Client: How does a nanobody grip a mostly helical surface where small alanines and greasy side chains sit among charged arginines? My target is ribonuclease VapC from Actinomycetota.

Target sequence: MRRVFVDTGAFVAMRNRAEIEHLAARRTMGALIEAGVGLFTSNYVVAETYTALLVRAGRGEAVAWGTAFRAGRALELVRVDERVEDEAWSIIVAHQDKAWSYVDATSFALMEREGTDEAFAFDRDFTQRGLRVHPRASS

Starting nanobody: EVQLVESGGGLVQAGGSLRLSCAASGSISNINVMGWYRQAPGKQRVVVASITSGGSTEYSNSVKGRFTISRDNAKNTVYLQMNSLKPEDTAVYYCWLAINAFFEYWGQGTQVTVSS

Predicted structure:
């Protein structure tokens, strides 16, 4: 089964109508679900998403997202452990010309450990990492 | 698209009861959670109660023991039985649901007013 990692920007774009990528995010998620791919994310992305929604959209929206996420069976939560954190740090140090966030580095380490190169993301870091990013650019 | 229609709001005296209903219609599949939020004047919208497709419920502390959430999966309808109402329960109550854990929809809200 294909597995696709879901990044913070995807969750935020799905929920916040003011996001420029909102319609694209909803179409992409619908297509991934219809294709029957295995969706997963990390506890670091969950924490980052809640905070982003709280700041950008307010407590009501952040709690609604969290409630749906915790009730959902469509997405697997994979926990970042110390080994993944160490691998993420190695990724950061090895790529001195990149400004990848710590969360993104943990996502990259986790994806490698899980054996996938596919992500649902809007952050340029995923493309810079050389991953197969959904939605795909039209060019 | 999904439409949510709330009903059952109104004016009630403290100690009274109301039952809210919310029916979902439209392009519906896999409603994994339904719930109720409320917004009092000048305050942020807050969770009241939620219920999963499997029947698991969660309640805010302010309503535990007084409110009961239930759902009819065949009718795509969620209910909120509100007993022992207090003036602080006065708010606009919003129906809410999520499809496939990701696609959220909100109702337009129904006013509940609890007089002393």
């Amino acid at each position: 089964m294909r597995r696709v990692f879901v990044d913070t920007g995807a969750f935020v774009a799905m929920r916040n109508r003011a996001e420029i990528e909102h319609l694209a995010a909803r179409r992409t998620m619908g297509a991934l679900i219809e294709a029957g791919v295995g969706l997963f994310t990390s506890n670091y992305v969950v924490a980052e998403t809640y905070t982003a929604l709280l700041v950008r959209a307010g407590r009501g929206e952040a709690v609604a997202w969290g409630t749906a996420f915790r009730a959902g069976r469509a997405l697997e939560l994979v926990r970042v452990d110390e080994r993944v954190e160490d691998e993420a740090w190695s990724i950061i140090v090895a790529h001195q010309d990149k400004a990848w966030s710590y969360v993104d580095a943990t996502s990259f380490a986790l994806m490698e450990r899980e054996g996938t190169d596919e992500a649902f993301a809007f952050d340029r870091d995923f493309t810079q990492r050389g991953l197969r990013v959904h939605p795909r650019a039209s060019s | 698209e999904v439409q949510l229609v709330e009903s059952g709001g109104g004016l009630v005296q403290a100690g009274g009861s109301l039952r809210l209903s919310c029916a979902a219609s439209g392009s519906i599949s896999n409603i994994n959670v339904m719930g109720w939020y409320r917004q009092a004047p000048g305050k942020q919208r807050v969770v009241v109660a939620s219920i999963t497709s499997g029947g698991s419920t969660e309640y805010s502390n302010s309503v535990k023991g007084r409110f009961t959430i239930s759902r009819d999966n065949a009718k795509n309808t969620v209910y909120l039985q509100m007993n022992s109402l207090k003036p602080e329960d006065t708010a606009v109550y919003y129906c809410w649901l999520a499809i496939n854990a990701f696609f959220e929809y909100w109702g337009q809200g129904t006013q509940v007013t609890v007089s002393s």

Consultant: It has to cover the nonpolar surface while leaving those charges access to water or a partner. Every structure and binding effect here is computed, not measured. Numbering runs sequentially along each chain, with no antibody scheme. Mutations are always in the nanobody, and the parent is the best design so far.

Client: What about S56R/I99L/A101P? Ser56 in CDR2 and Ile99 in CDR3 have no lasting contacts, while Ala101 grazes the target's Ala68, Phe69 and Gly72.

Consultant: Predicted affinity falls sharply. No reliable binding arrangement emerges, so I cannot separate the mutations' effects.

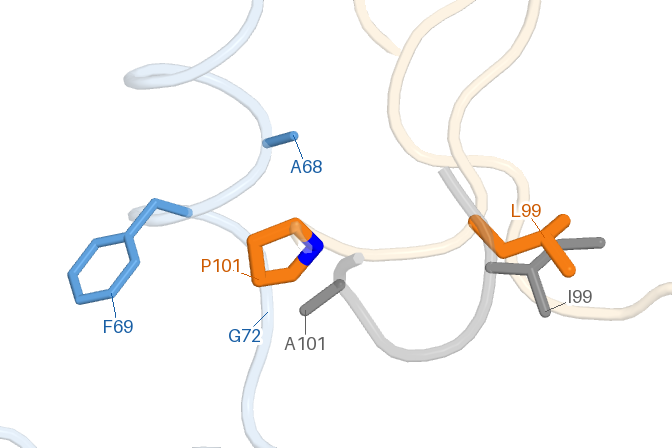
A101P and I99L near the target's Ala68, Phe69 and Gly72, with old side chains gray, new ones orange and target residues blue. These views use one predicted model apiece and draw its polar contacts as dashes; the text goes by what most predictions agree on, which may be fewer bonds.

Client: And G54R/N100Y/F102T? Gly54 in CDR2 is free; in CDR3, Asn100 lies against the target's Ile33, and Phe102 against its Phe11, Met29 and Leu75.

Consultant: This mutant is expected to be a much weaker binder, with no dependable model of the complex. Threonine may be too small and polar for that hydrophobic cluster, though the other mutations could contribute.

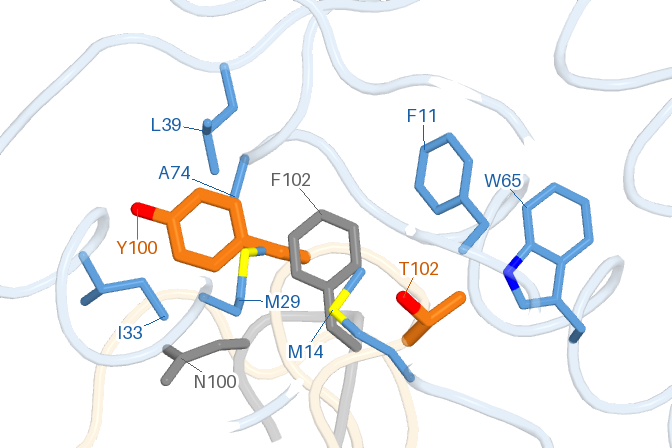
F102T and N100Y with the target's Phe11, Met29 and Ile33.

Client: Ser53 in CDR2 has no regular partner. What does S53W do?

Consultant: It is predicted to impair binding. Its placement on the target is uncertain, and the contacts offer no explanation.

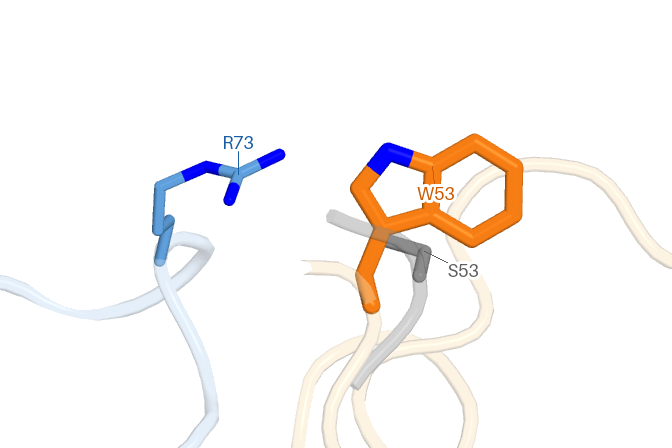
S53W beside the target's Arg73.

Client: Take A101F/F103S/Y105F in CDR3. Ala101 makes only light contact, Phe103 covers the target's Met14, Arg26, Met29 and Gly30, and Tyr105 hydrogen-bonds to that arginine.

Consultant: The combination is predicted to be very damaging, and no convincing complex forms. Losing the ring at 103 or the hydroxyl at 105 could matter, as could added bulk at 101.

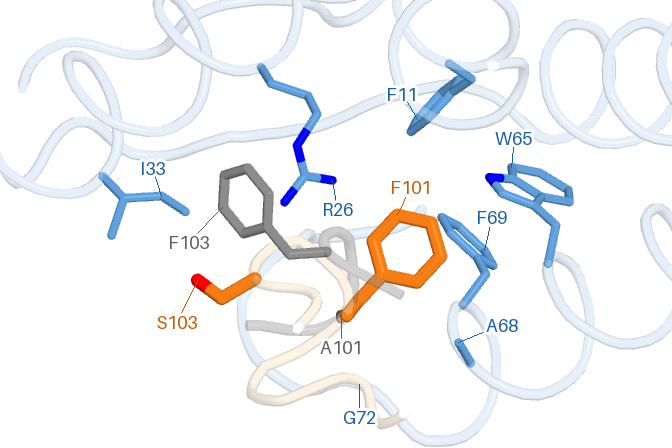
A101F and F103S with the target's Arg26, Trp65 and Phe69.

Client: What about A101P alone, where alanine brushes the target's Ala68, Phe69 and Gly72?

Consultant: Predicted affinity drops steeply, with no trustworthy structure. Proline restricts the backbone and removes an amide hydrogen, which this version of the loop may not accommodate.

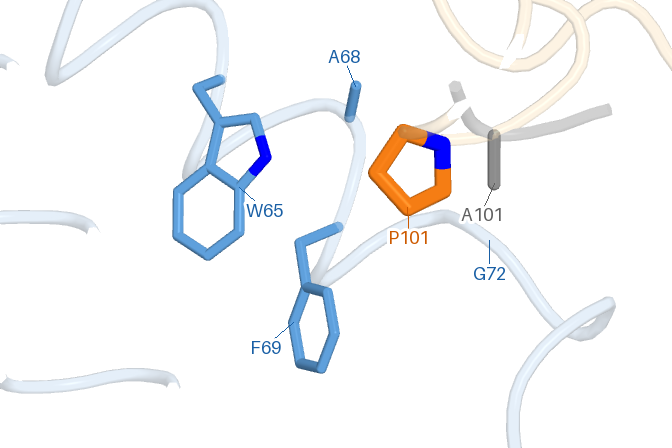
A101P near the target's Trp65, Ala68 and Phe69.

Client: How does V33I/F102K/Y105D fare? Val33 in CDR1 rests on the target's Ala68 and Ala71, Phe102 occupies the hydrophobic cluster, and Tyr105 bonds to the target's Arg26.

Consultant: It is predicted to impair binding severely, and its position is unresolved. Burying lysine's charge among nonpolar groups would be costly, but that is only one suspect.

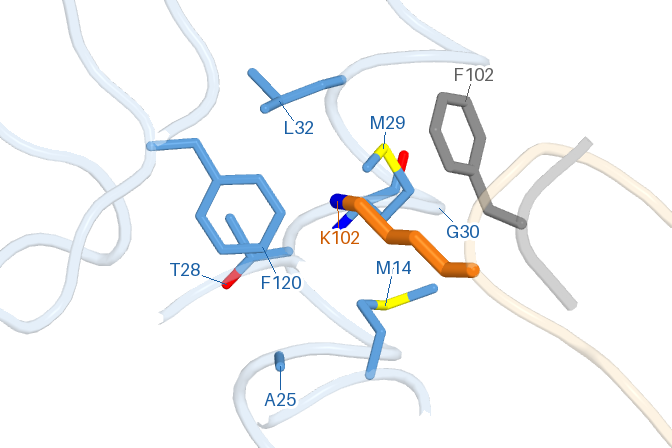
F102K, overlaid on the parent's pose, with the target's Met14, Met29 and Leu32.

Client: Consider N100S/A101P/E104D. Asn100 touches the target's Ile33, Ala101 skims its Phe69 and neighbors, and Glu104 forms a salt bridge with its Arg15.

Consultant: This is expected to be a much stronger binder, and it becomes the parent. Pro101 makes backbone hydrogen bonds with the target's Arg15 and Trp65 and nestles against Trp65 and Phe69. Asp104 keeps the salt bridge, despite the target's like-charged Glu61 nearby. Ser100 only grazes the target, and Tyr105 loses its hydrogen bond, but Phe102 now reaches the target's Val6 and Met14. Since proline alone is unfavorable, I infer that one or both shorter neighbors let the loop settle differently.

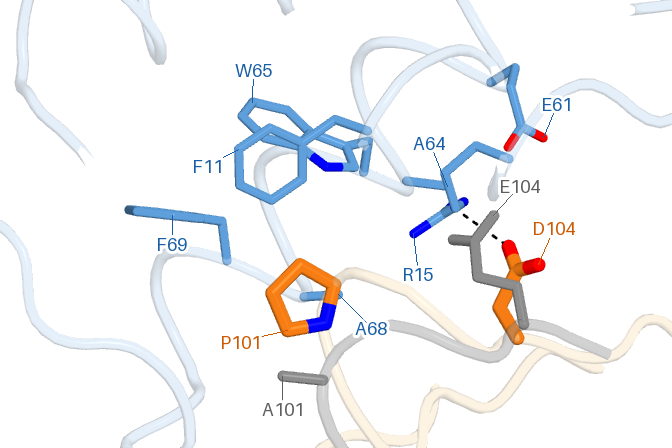
E104D and A101P with the target's Arg15, Glu61, Trp65 and Phe69.

Client: Suppose P101A/D104E restores the original residues where Pro101 meets the target's Arg15, Trp65 and Phe69, and Asp104 pairs with Arg15.

Consultant: Predicted affinity falls a long way, and no clear binding mode remains. Serine at 100 appears insufficient by itself; the gain seems to depend on a combination.

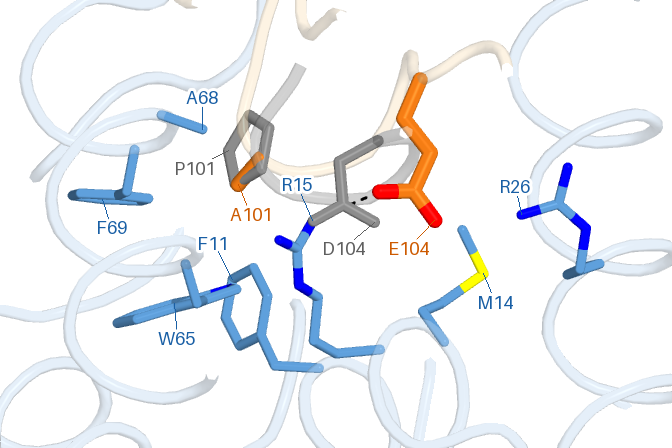
P101A and D104E with the target's Arg15, Trp65 and Phe69.

Client: What of N32M/W96L? Asn32 in CDR1 touches the target's Ala71, and Trp96 in CDR3 spans its Ala64, Thr67 and Ala68.

Consultant: The pair is predicted to be highly damaging, with no reliable placement. Leucine may cover that helix face less well than tryptophan's broad ring, although neither mutation is isolated.

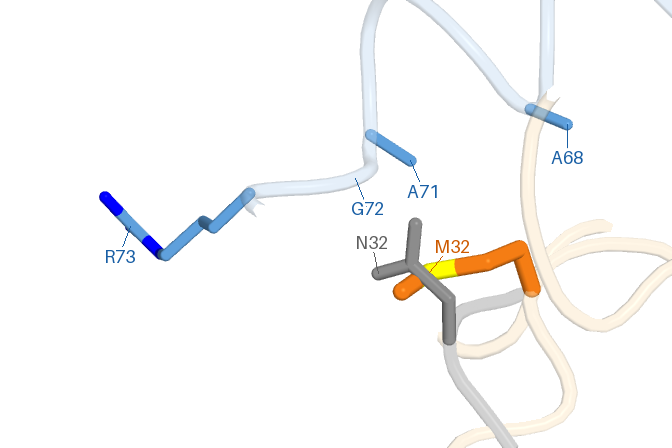
N32M near the target's Ala68, Ala71 and Gly72.

Client: And F103H, where phenylalanine leans on the target's Met14, Arg26 and Met29?

Consultant: I expect a far weaker binder from the prediction, which finds no credible complex. Histidine is aromatic but smaller and more polar, so the methionines probably prefer a greasier partner.

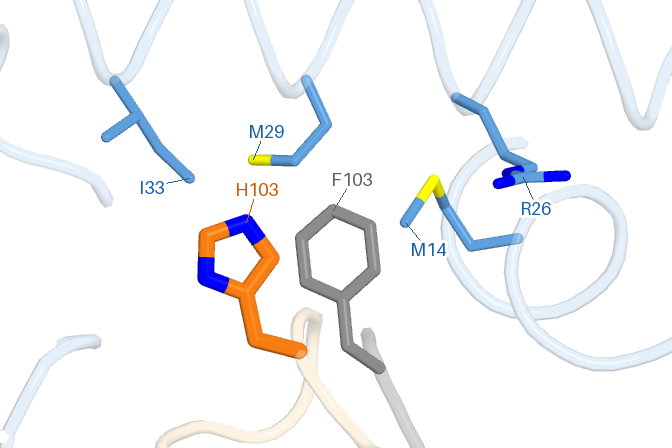
F103H with the target's Met14, Arg26, Met29 and Ile33.

Client: How about N32M/S50Q/F103E? Asn32 meets the target's Ala71, Ser50 in CDR2 just reaches its Thr67, and Phe103 covers the methionine patch.

Consultant: Together they are predicted to impair binding greatly. Met32 spreads over the target's Ala68, Ala71 and Gly72, and Gln50 hydrogen-bonds to its Thr67. However, Glu103 holds no steady contact, and Pro101 loses its bond to the target's Arg15 and its packing on Trp65. Weakened CDR3 anchoring plausibly outweighs the gains, consistent with F103H.

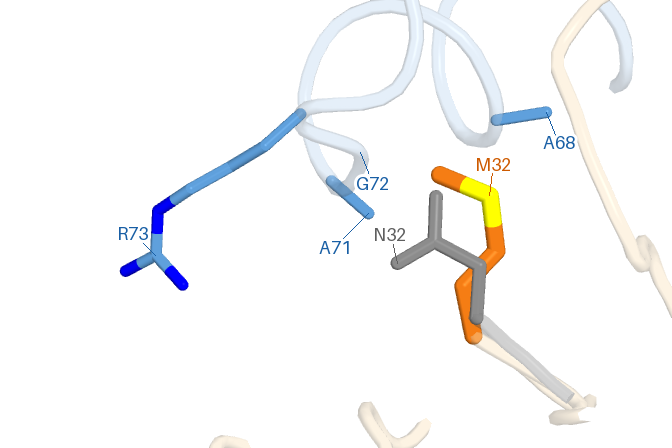
N32M with the target's Ala68, Ala71, Gly72 and Arg73.

Client: What does S50T do to that faint contact with the target's Thr67?

Consultant: Predicted affinity falls. Thr50 does press against Thr67, but the nanobody's Val33 loses the target's Ala68. The extra methyl may disturb the neighboring fit.

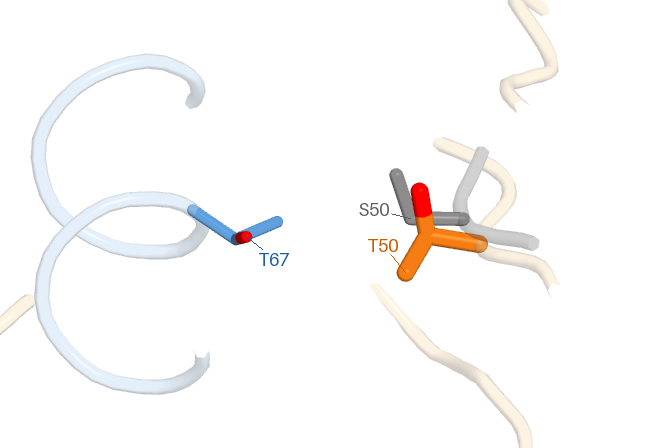
S50T beside the target's Thr67.

Client: And F102Y? The parent's ring sits among the target's Val6, Phe11, Met14, Met29, Leu39 and Leu75.

Consultant: That one hydroxyl is predicted to be very damaging, leaving the complex poorly defined. The pocket probably offers it neither room nor a hydrogen-bond partner. The earlier threonine and lysine mutants also fit a nonpolar preference.

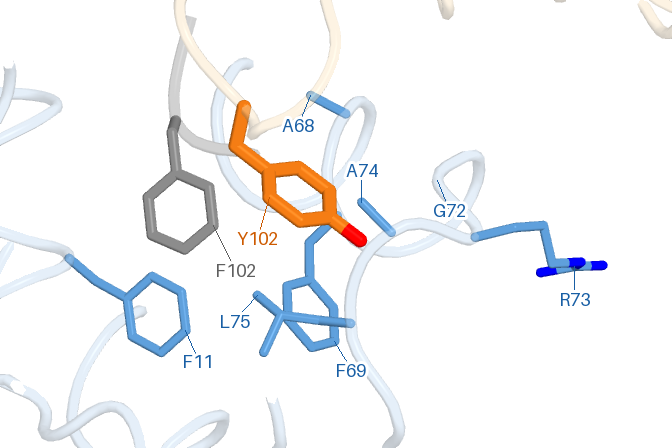
F102Y with the target's Phe11, Phe69 and Leu75.

Client: What happens with S56R/T57I in CDR2, where neither residue has a persistent contact?

Consultant: The pair is predicted to be advantageous and is carried forward. Arg56 hydrogen-bonds to the backbone of the target's Arg70, despite their like charges, and the nanobody's Ala98 settles against the target's Ala68. Ile57 makes no steady contact. The new bond may help, but isoleucine could contribute by supporting the strand. The earlier S56R mutant includes A101P, so it says little about arginine itself.

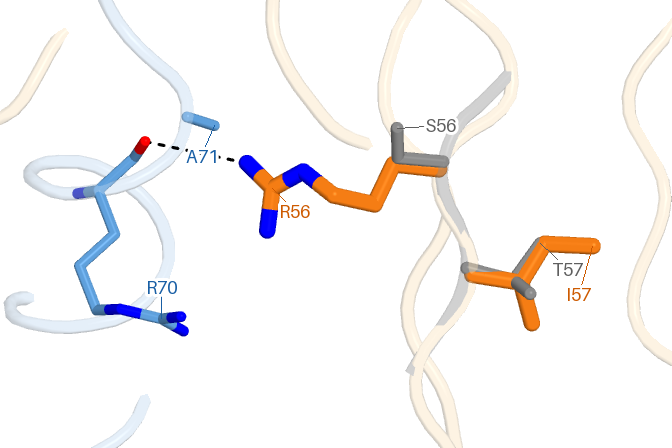
S56R and T57I near the target's Arg70 and Ala71.

Client: In this parent, Asn32 only brushes the target's Ala71 and Gly72. What about N32I?

Consultant: It is predicted to improve binding, making it the new parent. Ile32 lies across the target's Ala68, Ala71 and Gly72, although the nanobody's Ala98 loses Ala68 and Pro101 no longer packs against Trp65. A nonpolar side chain likely suits this patch better than an amide. Methionine covers the same patch, but appears only alongside other mutations that may mask any benefit.

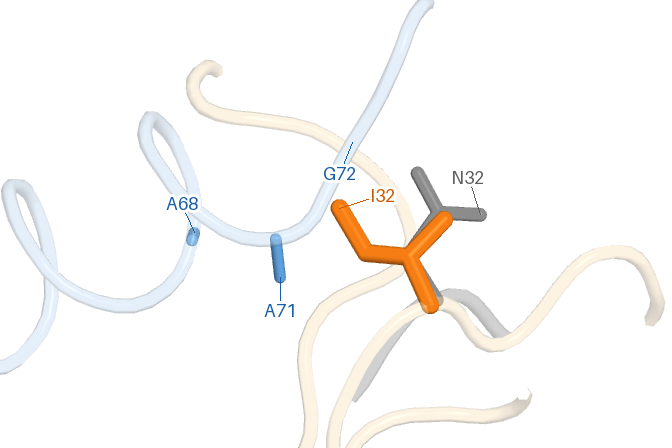
N32I with the target's Ala68, Ala71 and Gly72.

Client: And T52M/A98I/P101L? Thr52 rests on the target's Ala71, Ala98 grazes its Ala68, and Pro101 touches its Phe69 while hydrogen-bonding through the backbone to Arg15 and Trp65.

Consultant: This mutant is expected to be a much weaker binder. The nanobody shifts: Met52 meets the target's Thr67, Ile98 its Arg15, Ala64 and Ala68, and Leu101 its Phe11, Trp65, Phe69 and neighbors. The backbone bonds at 101 vanish, Val33 leaves both target alanines, and Ile32 leaves the target's Gly72. The added bulk seemingly buys local packing at the expense of the overall fit.

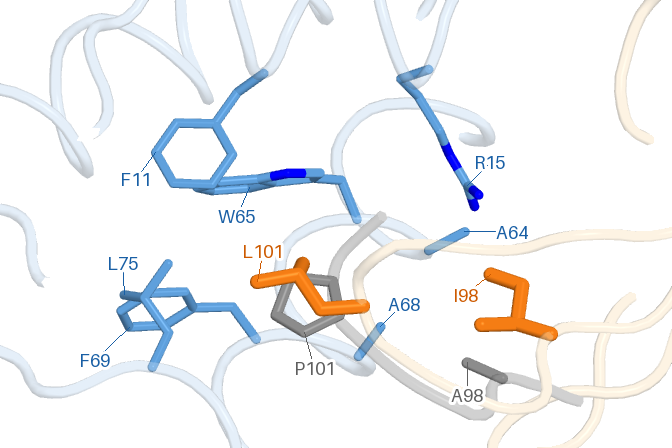
P101L and A98I with the target's Phe11, Arg15, Trp65 and Phe69.

Client: Which design comes out best overall?

Consultant: The one carrying N32I/S56R/T57I/N100S/A101P/E104D, with a confidently modelled interface and much stronger predicted binding than the start.

Final nanobody: EVQLVESGGGLVQAGGSLRLSCAASGSISNIIVMGWYRQAPGKQRVVVASITSGGRIEYSNSVKGRFTISRDNAKNTVYLQMNSLKPEDTAVYYCWLAISPFFDYWGQGTQVTVSS

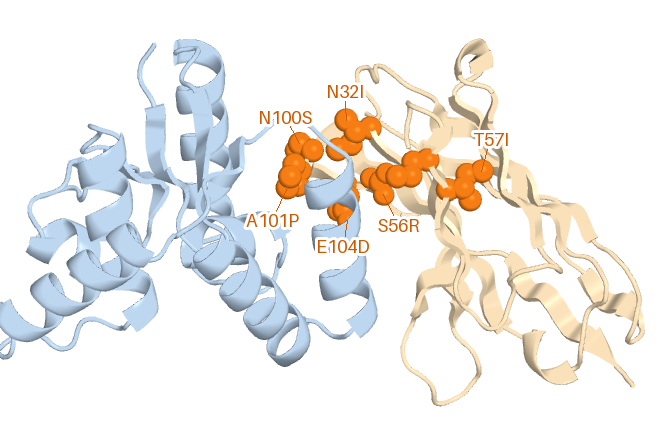
The whole final complex, with the target pale blue, the nanobody pale orange and side chains that differ from the start as orange spheres.

Client: So what does this target want from a binder?

Consultant: The predictions favor CDR3 phenylalanines at 102, in the target's hydrophobic pocket, and at 103, against its Met14 and Met29. They favor Pro101 in combination with Ser100 and Asp104, giving backbone bonds to the target's Arg15 and Trp65 and a salt bridge to Arg15.

Along the target's alanine-rich helix, they favor nonpolar cover from Ile32, Val33 and Trp96, with framework Tyr37, Val47 and Trp106 also in contact. At the edge, the favored Arg56/Ile57 pair brings a hydrogen bond to the target's Arg70, which also forms a salt bridge with the nanobody's Glu58.

They disfavor polar or charged groups at 102 and 103, proline at 101 in the otherwise unchanged loop, threonine at 50, tryptophan at 53, and added bulk that displaces existing contacts.